Designing a minibinder for an ArsR/SmtB transcription factor

A tryptophan sits in the middle of this site, on a helical stretch of the target rich in aromatic and aliphatic side chains. The target is an ArsR/SmtB family transcription factor from Pelagibacterium, and the starting design was a three-helix minibinder of 65 residues.

Target sequence: MMEQDIFRALGDPTRFVIFQRLAEGSRNATELREGMPISQPAMSQHLAVLRQAGLVREERKGRFVNYHVDPQGLDAIGRWLEKYRAYWPARIEDLKTVLKDMDP

Starting binder: SELSEEEEEEEREETREAARRLLEIVKRRGSPDPEAVGFAEILTLAAIDWGDPELLDLAFRILNV

This is the structural model for those sequences.
Amino acid sequence: MMEQDIFRALGDPTRFVIFQRLAEGSRNATELREGMPISQPAMSQHLAVLRQAGLVREERKGRFVNYHVDPQGLDAIGRWLEKYRAYWPARIEDLKTVLKDMDP
Amino acid sequence: SELSEEEEEEEREETREAARRLLEIVKRRGSPDPEAVGFAEILTLAAIDWGDPELLDLAFRILNV
């Protein structure tokens, strides 16, 4: 799984929330939309992006389709975050310093 | 880490505040320059690692000004 695929898939706030809900448990599209101001076609597109990135899988239970996190995708996210874990906190501190120097 | 849960939440809120300030700067300039893009990408990583949807929304907005 390419790092750009993970960034693209999870760097959208709506898709991030969808993924978090699936990390809590398998759900169908109707359940995922509960409390979210998105249409069914928009949900379908978000799920397609997550599936194409290898982060989510479909599972059929009779006539219903459920979604769940792909374990291989979860492993790839973990490796991606670990690669940058020692790096990004220092860059947050750099941002805070730059903003302090820019303060009007 | 030796940070308490309260200290970790304070760090996250400070980071969200920094992201809001950066967003305002980028909005005044009309687009993110390469440095702001780099910071927004770092904020995205932090948001995903922390599981912070608000921070992710801020980073997304910076990139899409």

All structures and binding outcomes here were computed, and none was measured. The binder's second helix lay against that tryptophan, the target's W88. Its first helix ran along the target's I92 to M102, and its third met the target around P13 and F16. Each variant added one mutation to the current lead, the best design up to that point.

1. A18V weakened predicted binding. In the binder's first helix, alanine had touched the target's L95, and valine also reached K96 and L99. The added contacts don't explain the loss, though valine's branch close to the backbone may have sat poorly in the helix.

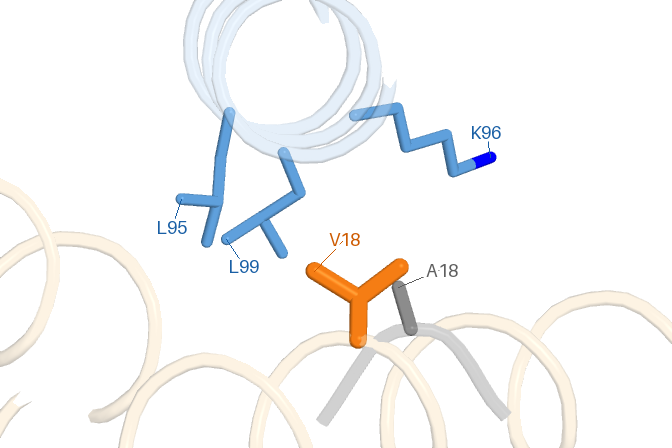
A18V beside the target's L95, K96 and L99, with the old side chain in gray, the new one in orange and target residues in blue. The close-ups each come from a single predicted structure, whose polar contacts are dashed; the discussion ignores those that don't recur across predictions.

2. Consider I42Q, which worsened modelled binding sharply. This isoleucine in the second helix had nestled among the target's Y87, W88, R91 and I92. Glutamine kept only W88 and R91, and the binder's D49 lost its hydrogen bond to W88. A polar amide was probably a poor match for such a greasy pocket.

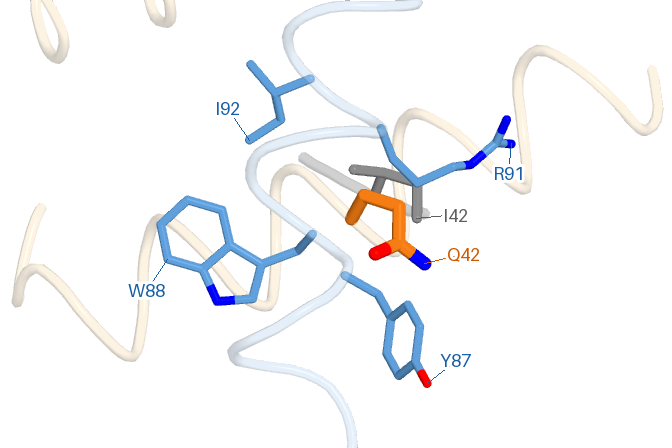
I42Q with the target's Y87, W88, R91 and I92.

3. With I42R, predicted binding suffered badly. The variant could not be placed on the target with confidence, so its contacts are unknown. Arginine would presumably have brought a charge into the same nonpolar pocket, next to the target's own positive R91.

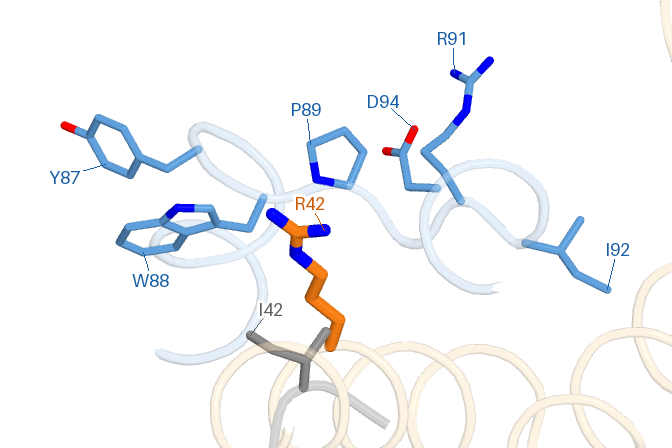
I42R with the target's Y87, W88, R91 and I92.

4. In the T44L variant, the computed bond with the target was much weaker than in the current lead. Leucine met the target's F7 just as threonine had, but one helical turn away, the binder's I48 came off the target's L10 and F16. The extra bulk may have pushed the surfaces apart.

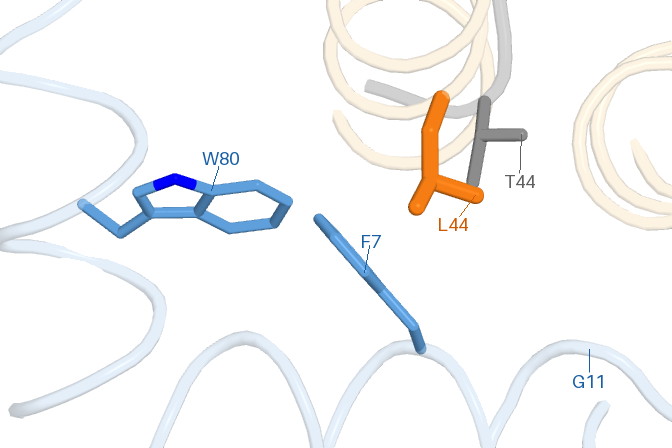
T44L near the target's F7, G11 and W80.

5. The modelled interaction between the target and the L45I variant benefited, and this became the current lead. Isoleucine lay against the same target aromatics as leucine, W80, Y84 and W88, while the binder's F39 gained a contact with the target's R91. The two side chains are isomers, so the gain probably came from a better-fitting shape.

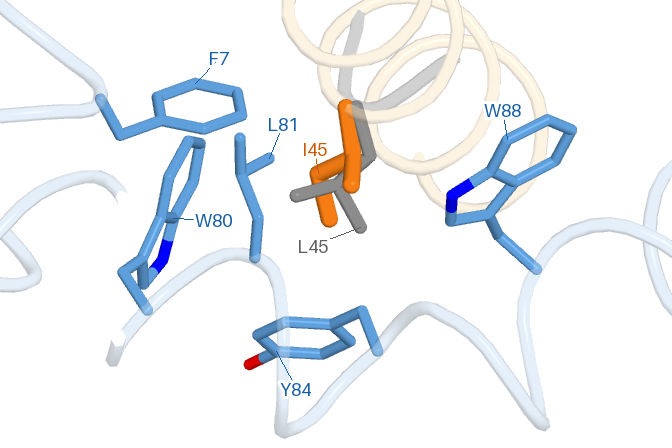
L45I among the target's W80, Y84 and W88.

6. Following I48W, the target was predicted to be bound far worse than by the current lead. The binder's I48 had fitted between the target's L10, F16, W80 and L81. Tryptophan reached F19 and I77 but gave up F16 and W80, and the binder's F60 left the target's D12 and P13. The large ring seems to have disturbed the fit well beyond its own pocket.

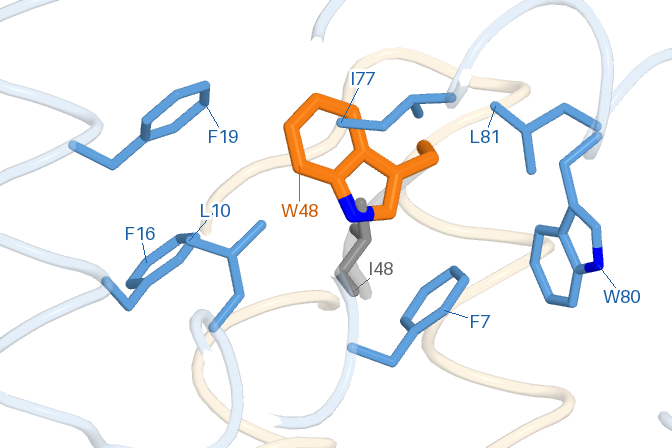
I48W with the target's L10, F16, F19, I77, W80 and L81.

7. I48L greatly weakened predicted binding. Leucine held on to the target's F16 and W80 but missed L10 and L81, and a hydrogen bond from the backbone of the binder's G51 to the target's Q20 disappeared. Since even an isomer fared poorly, this pocket appears to select for shape as well as size.

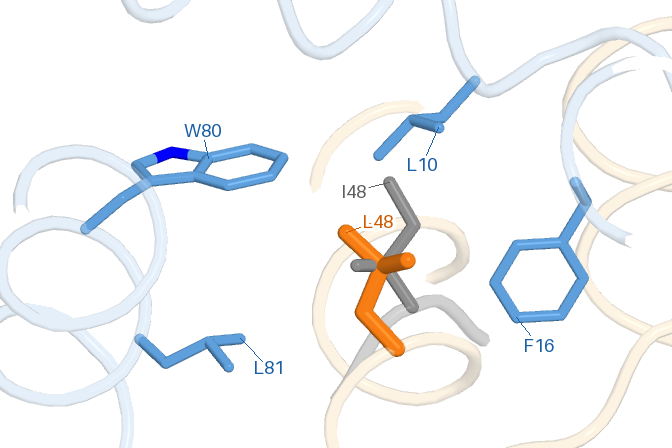
I48L with the target's L10, F16, W80 and L81.

8. Consider F39Y, which left computed binding about where it was. Phenylalanine in the second helix had rested on the target's R91, D94, L95 and V98, while tyrosine retained D94 and L95. This partly polar patch apparently had room for a hydroxyl but no particular use for one.

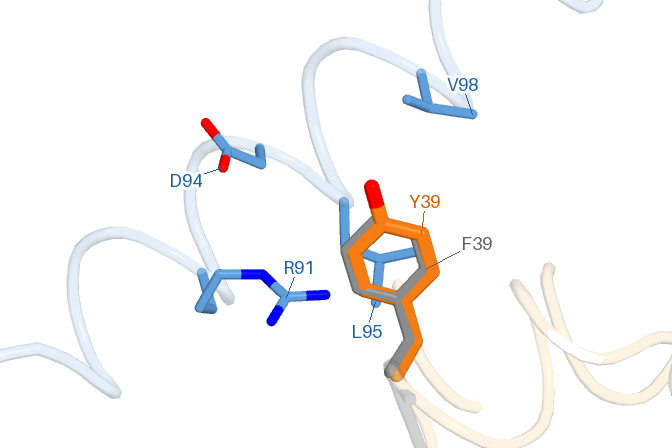
F39Y against the target's R91, D94, L95 and V98.

9. As for R21K, predicted binding was essentially unaffected. Arginine in the first helix had leaned on the target's L99 and donated a hydrogen bond to its backbone. Lysine kept only the packing, which suggests that the hydrogen bond contributed little.

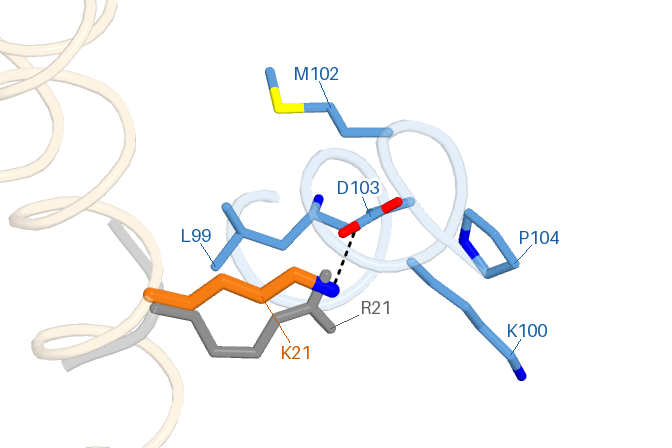
R21K near the target's L99 and M102.

10. In the L56K variant, the modelled bond with the target was far weaker than in the current lead. Leucine in the third helix had covered the target's G11 and F16, and with lysine no reliable binding arrangement emerged. Burying a charge against that nonpolar surface was probably too costly.

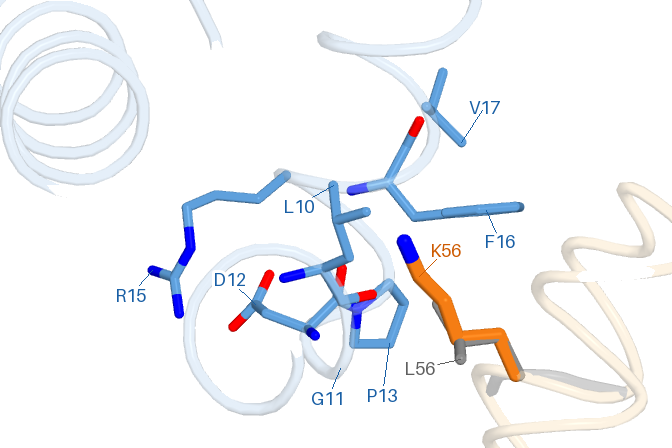
L56K laid onto the earlier design's pose, near the target's G11, P13 and F16.

11. The predicted interaction between the target and the D57N variant suffered heavily. Asparagine touched the target's P13 as aspartate had, although the binder's G51 lost its hydrogen bond to the target's Q20. The negative charge may have mattered, but the local contacts don't show how.

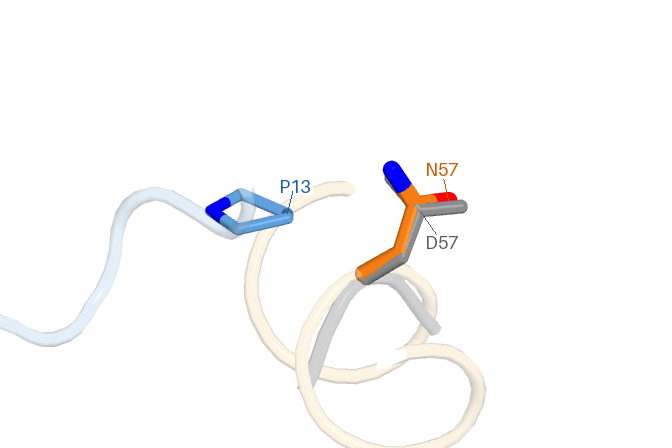
D57N beside the target's P13.

12. After A18L, the target was expected to be bound about as well as by the current lead. Like valine, leucine extended from the target's L95 to K96 and L99. Meanwhile, the binder's E11 lost its salt bridge to K96 and its R21 lost the hydrogen bond to L99. Leucine suits helices better than valine does, which may be why it was tolerated despite being larger.

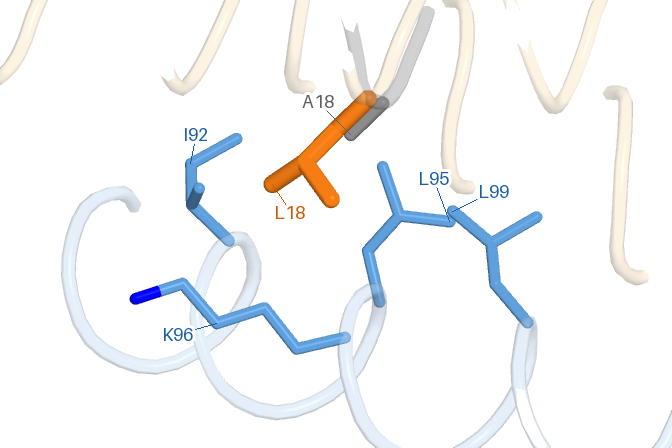
A18L with the target's L95, K96 and L99.

13. D57P severely weakened computed binding. Proline still touched the target's P13, so the contacts again offer no explanation. Like asparagine, it removed the negative charge, and it may also have strained the binder's third helix.

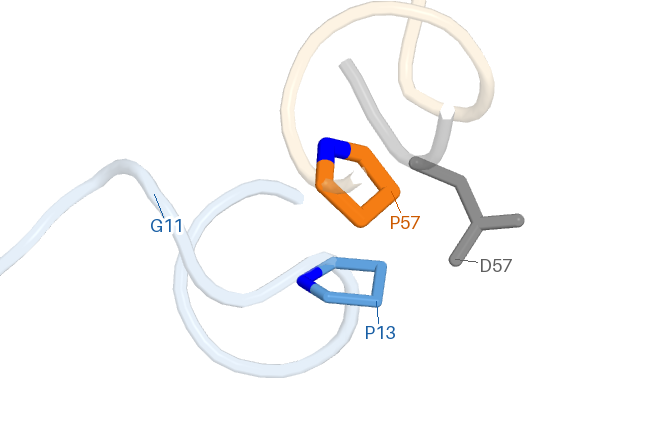
D57P near the target's G11 and P13.

14. Consider L56M, which improved predicted binding and was carried forward alongside L45I as the current lead. Methionine kept leucine's contacts with the target's G11 and F16 and added L10 and P13. Long and flexible like lysine but uncharged, it could plausibly spread over this nonpolar patch without the cost of burying a charge.

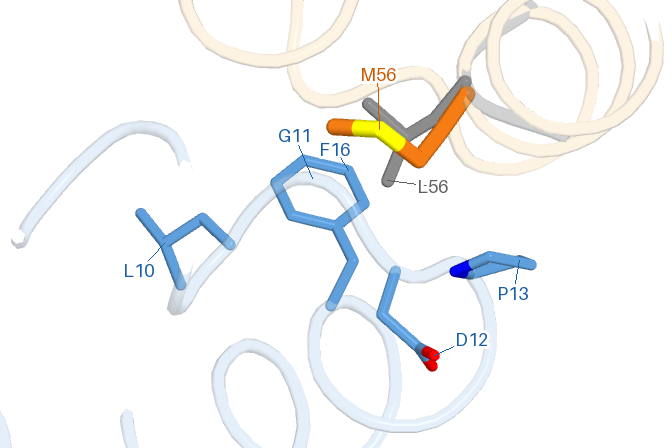
L56M with the target's L10, G11, P13 and F16.

15. With R21I, modelled binding hardly changed. Isoleucine packed against the target's L99 without arginine's charge or hydrogen bond. Taken with the lysine result, this suggests that some hydrocarbon against L99 was sufficient.

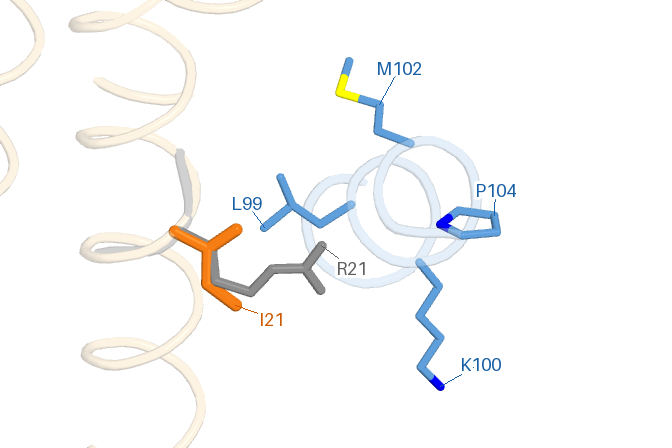
R21I near the target's L99 and M102.

16. In the E14Q variant, the predicted bond with the target was about as strong as in the current lead. Glutamate in the first helix had formed a salt bridge with the target's K96, and glutamine made a neutral hydrogen bond instead. Charge pairs exposed to water often add little, which may have been the case here.

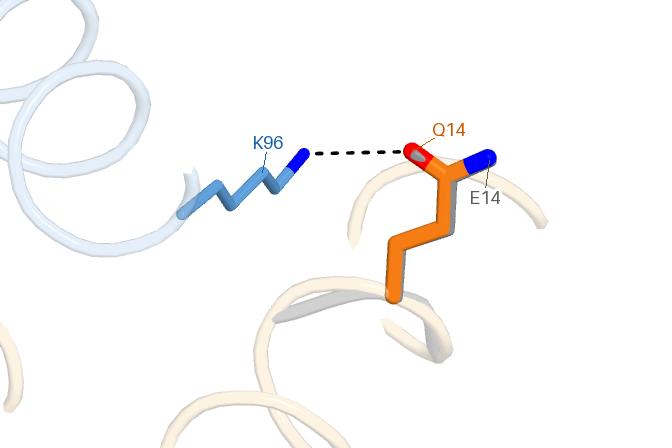
E14Q beside the target's K96.

17. The computed interaction between the target and the F60P variant suffered greatly. Phenylalanine in the third helix had lain over the target's D12 and P13, whereas proline met R8 and G11. The binder also lost contacts from D49 to the target's L81, G51 to Q20 and P53 to F16. Removing the ring and putting proline in a helix could both have contributed.

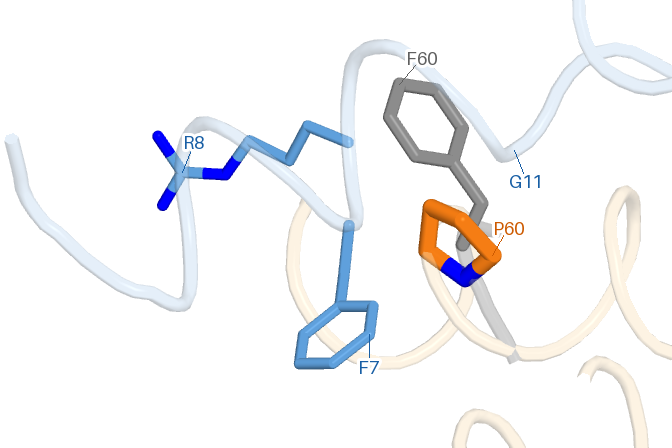
F60P near the target's F7, R8 and G11, with the old binder laid onto the new pose.

18. Following E14G, the target was predicted to be bound roughly as well as by the current lead. Glycine left almost no contact with the target's K96. As with glutamine, the salt bridge seemed dispensable, perhaps because the binder's E11 also paired with that lysine.

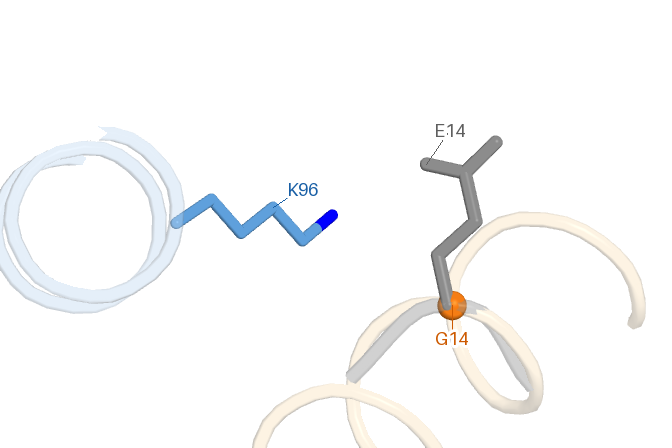
E14G near the target's K96.

The best design overall carried L45I and L56M, and its predicted binding was far better than that of the starting design, with a confidently modelled interface.

Final binder: SELSEEEEEEEREETREAARRLLEIVKRRGSPDPEAVGFAEILTIAAIDWGDPELMDLAFRILNV

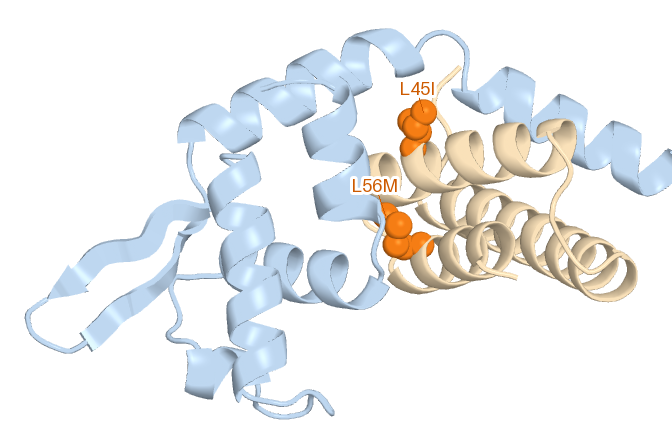
The final complex, with the target in pale blue, the binder in pale orange and the side chains that differ from the start as orange spheres.

For this target, the predictions favor a closely fitted hydrophobic core on the binder's second helix. Isoleucine did best at position 42, against the target's Y87, W88 and I92, at 45, against W80, Y84 and W88, and at 48, between L10, F16, W80 and L81. The small threonine was preferred to leucine at 44. On the third helix, the predictions favor methionine at 56, aspartate at 57 and phenylalanine at 60, all around the target's P13.

The binder's positions 14, 21 and 39 were more forgiving, and 18 accepted alanine or leucine, though valine cost predicted binding. The changes to avoid are polar or charged side chains at 42, lysine at 56, extra bulk at 44 or 48, leucine at 48, loss of the aspartate at 57, and proline at 57 or 60.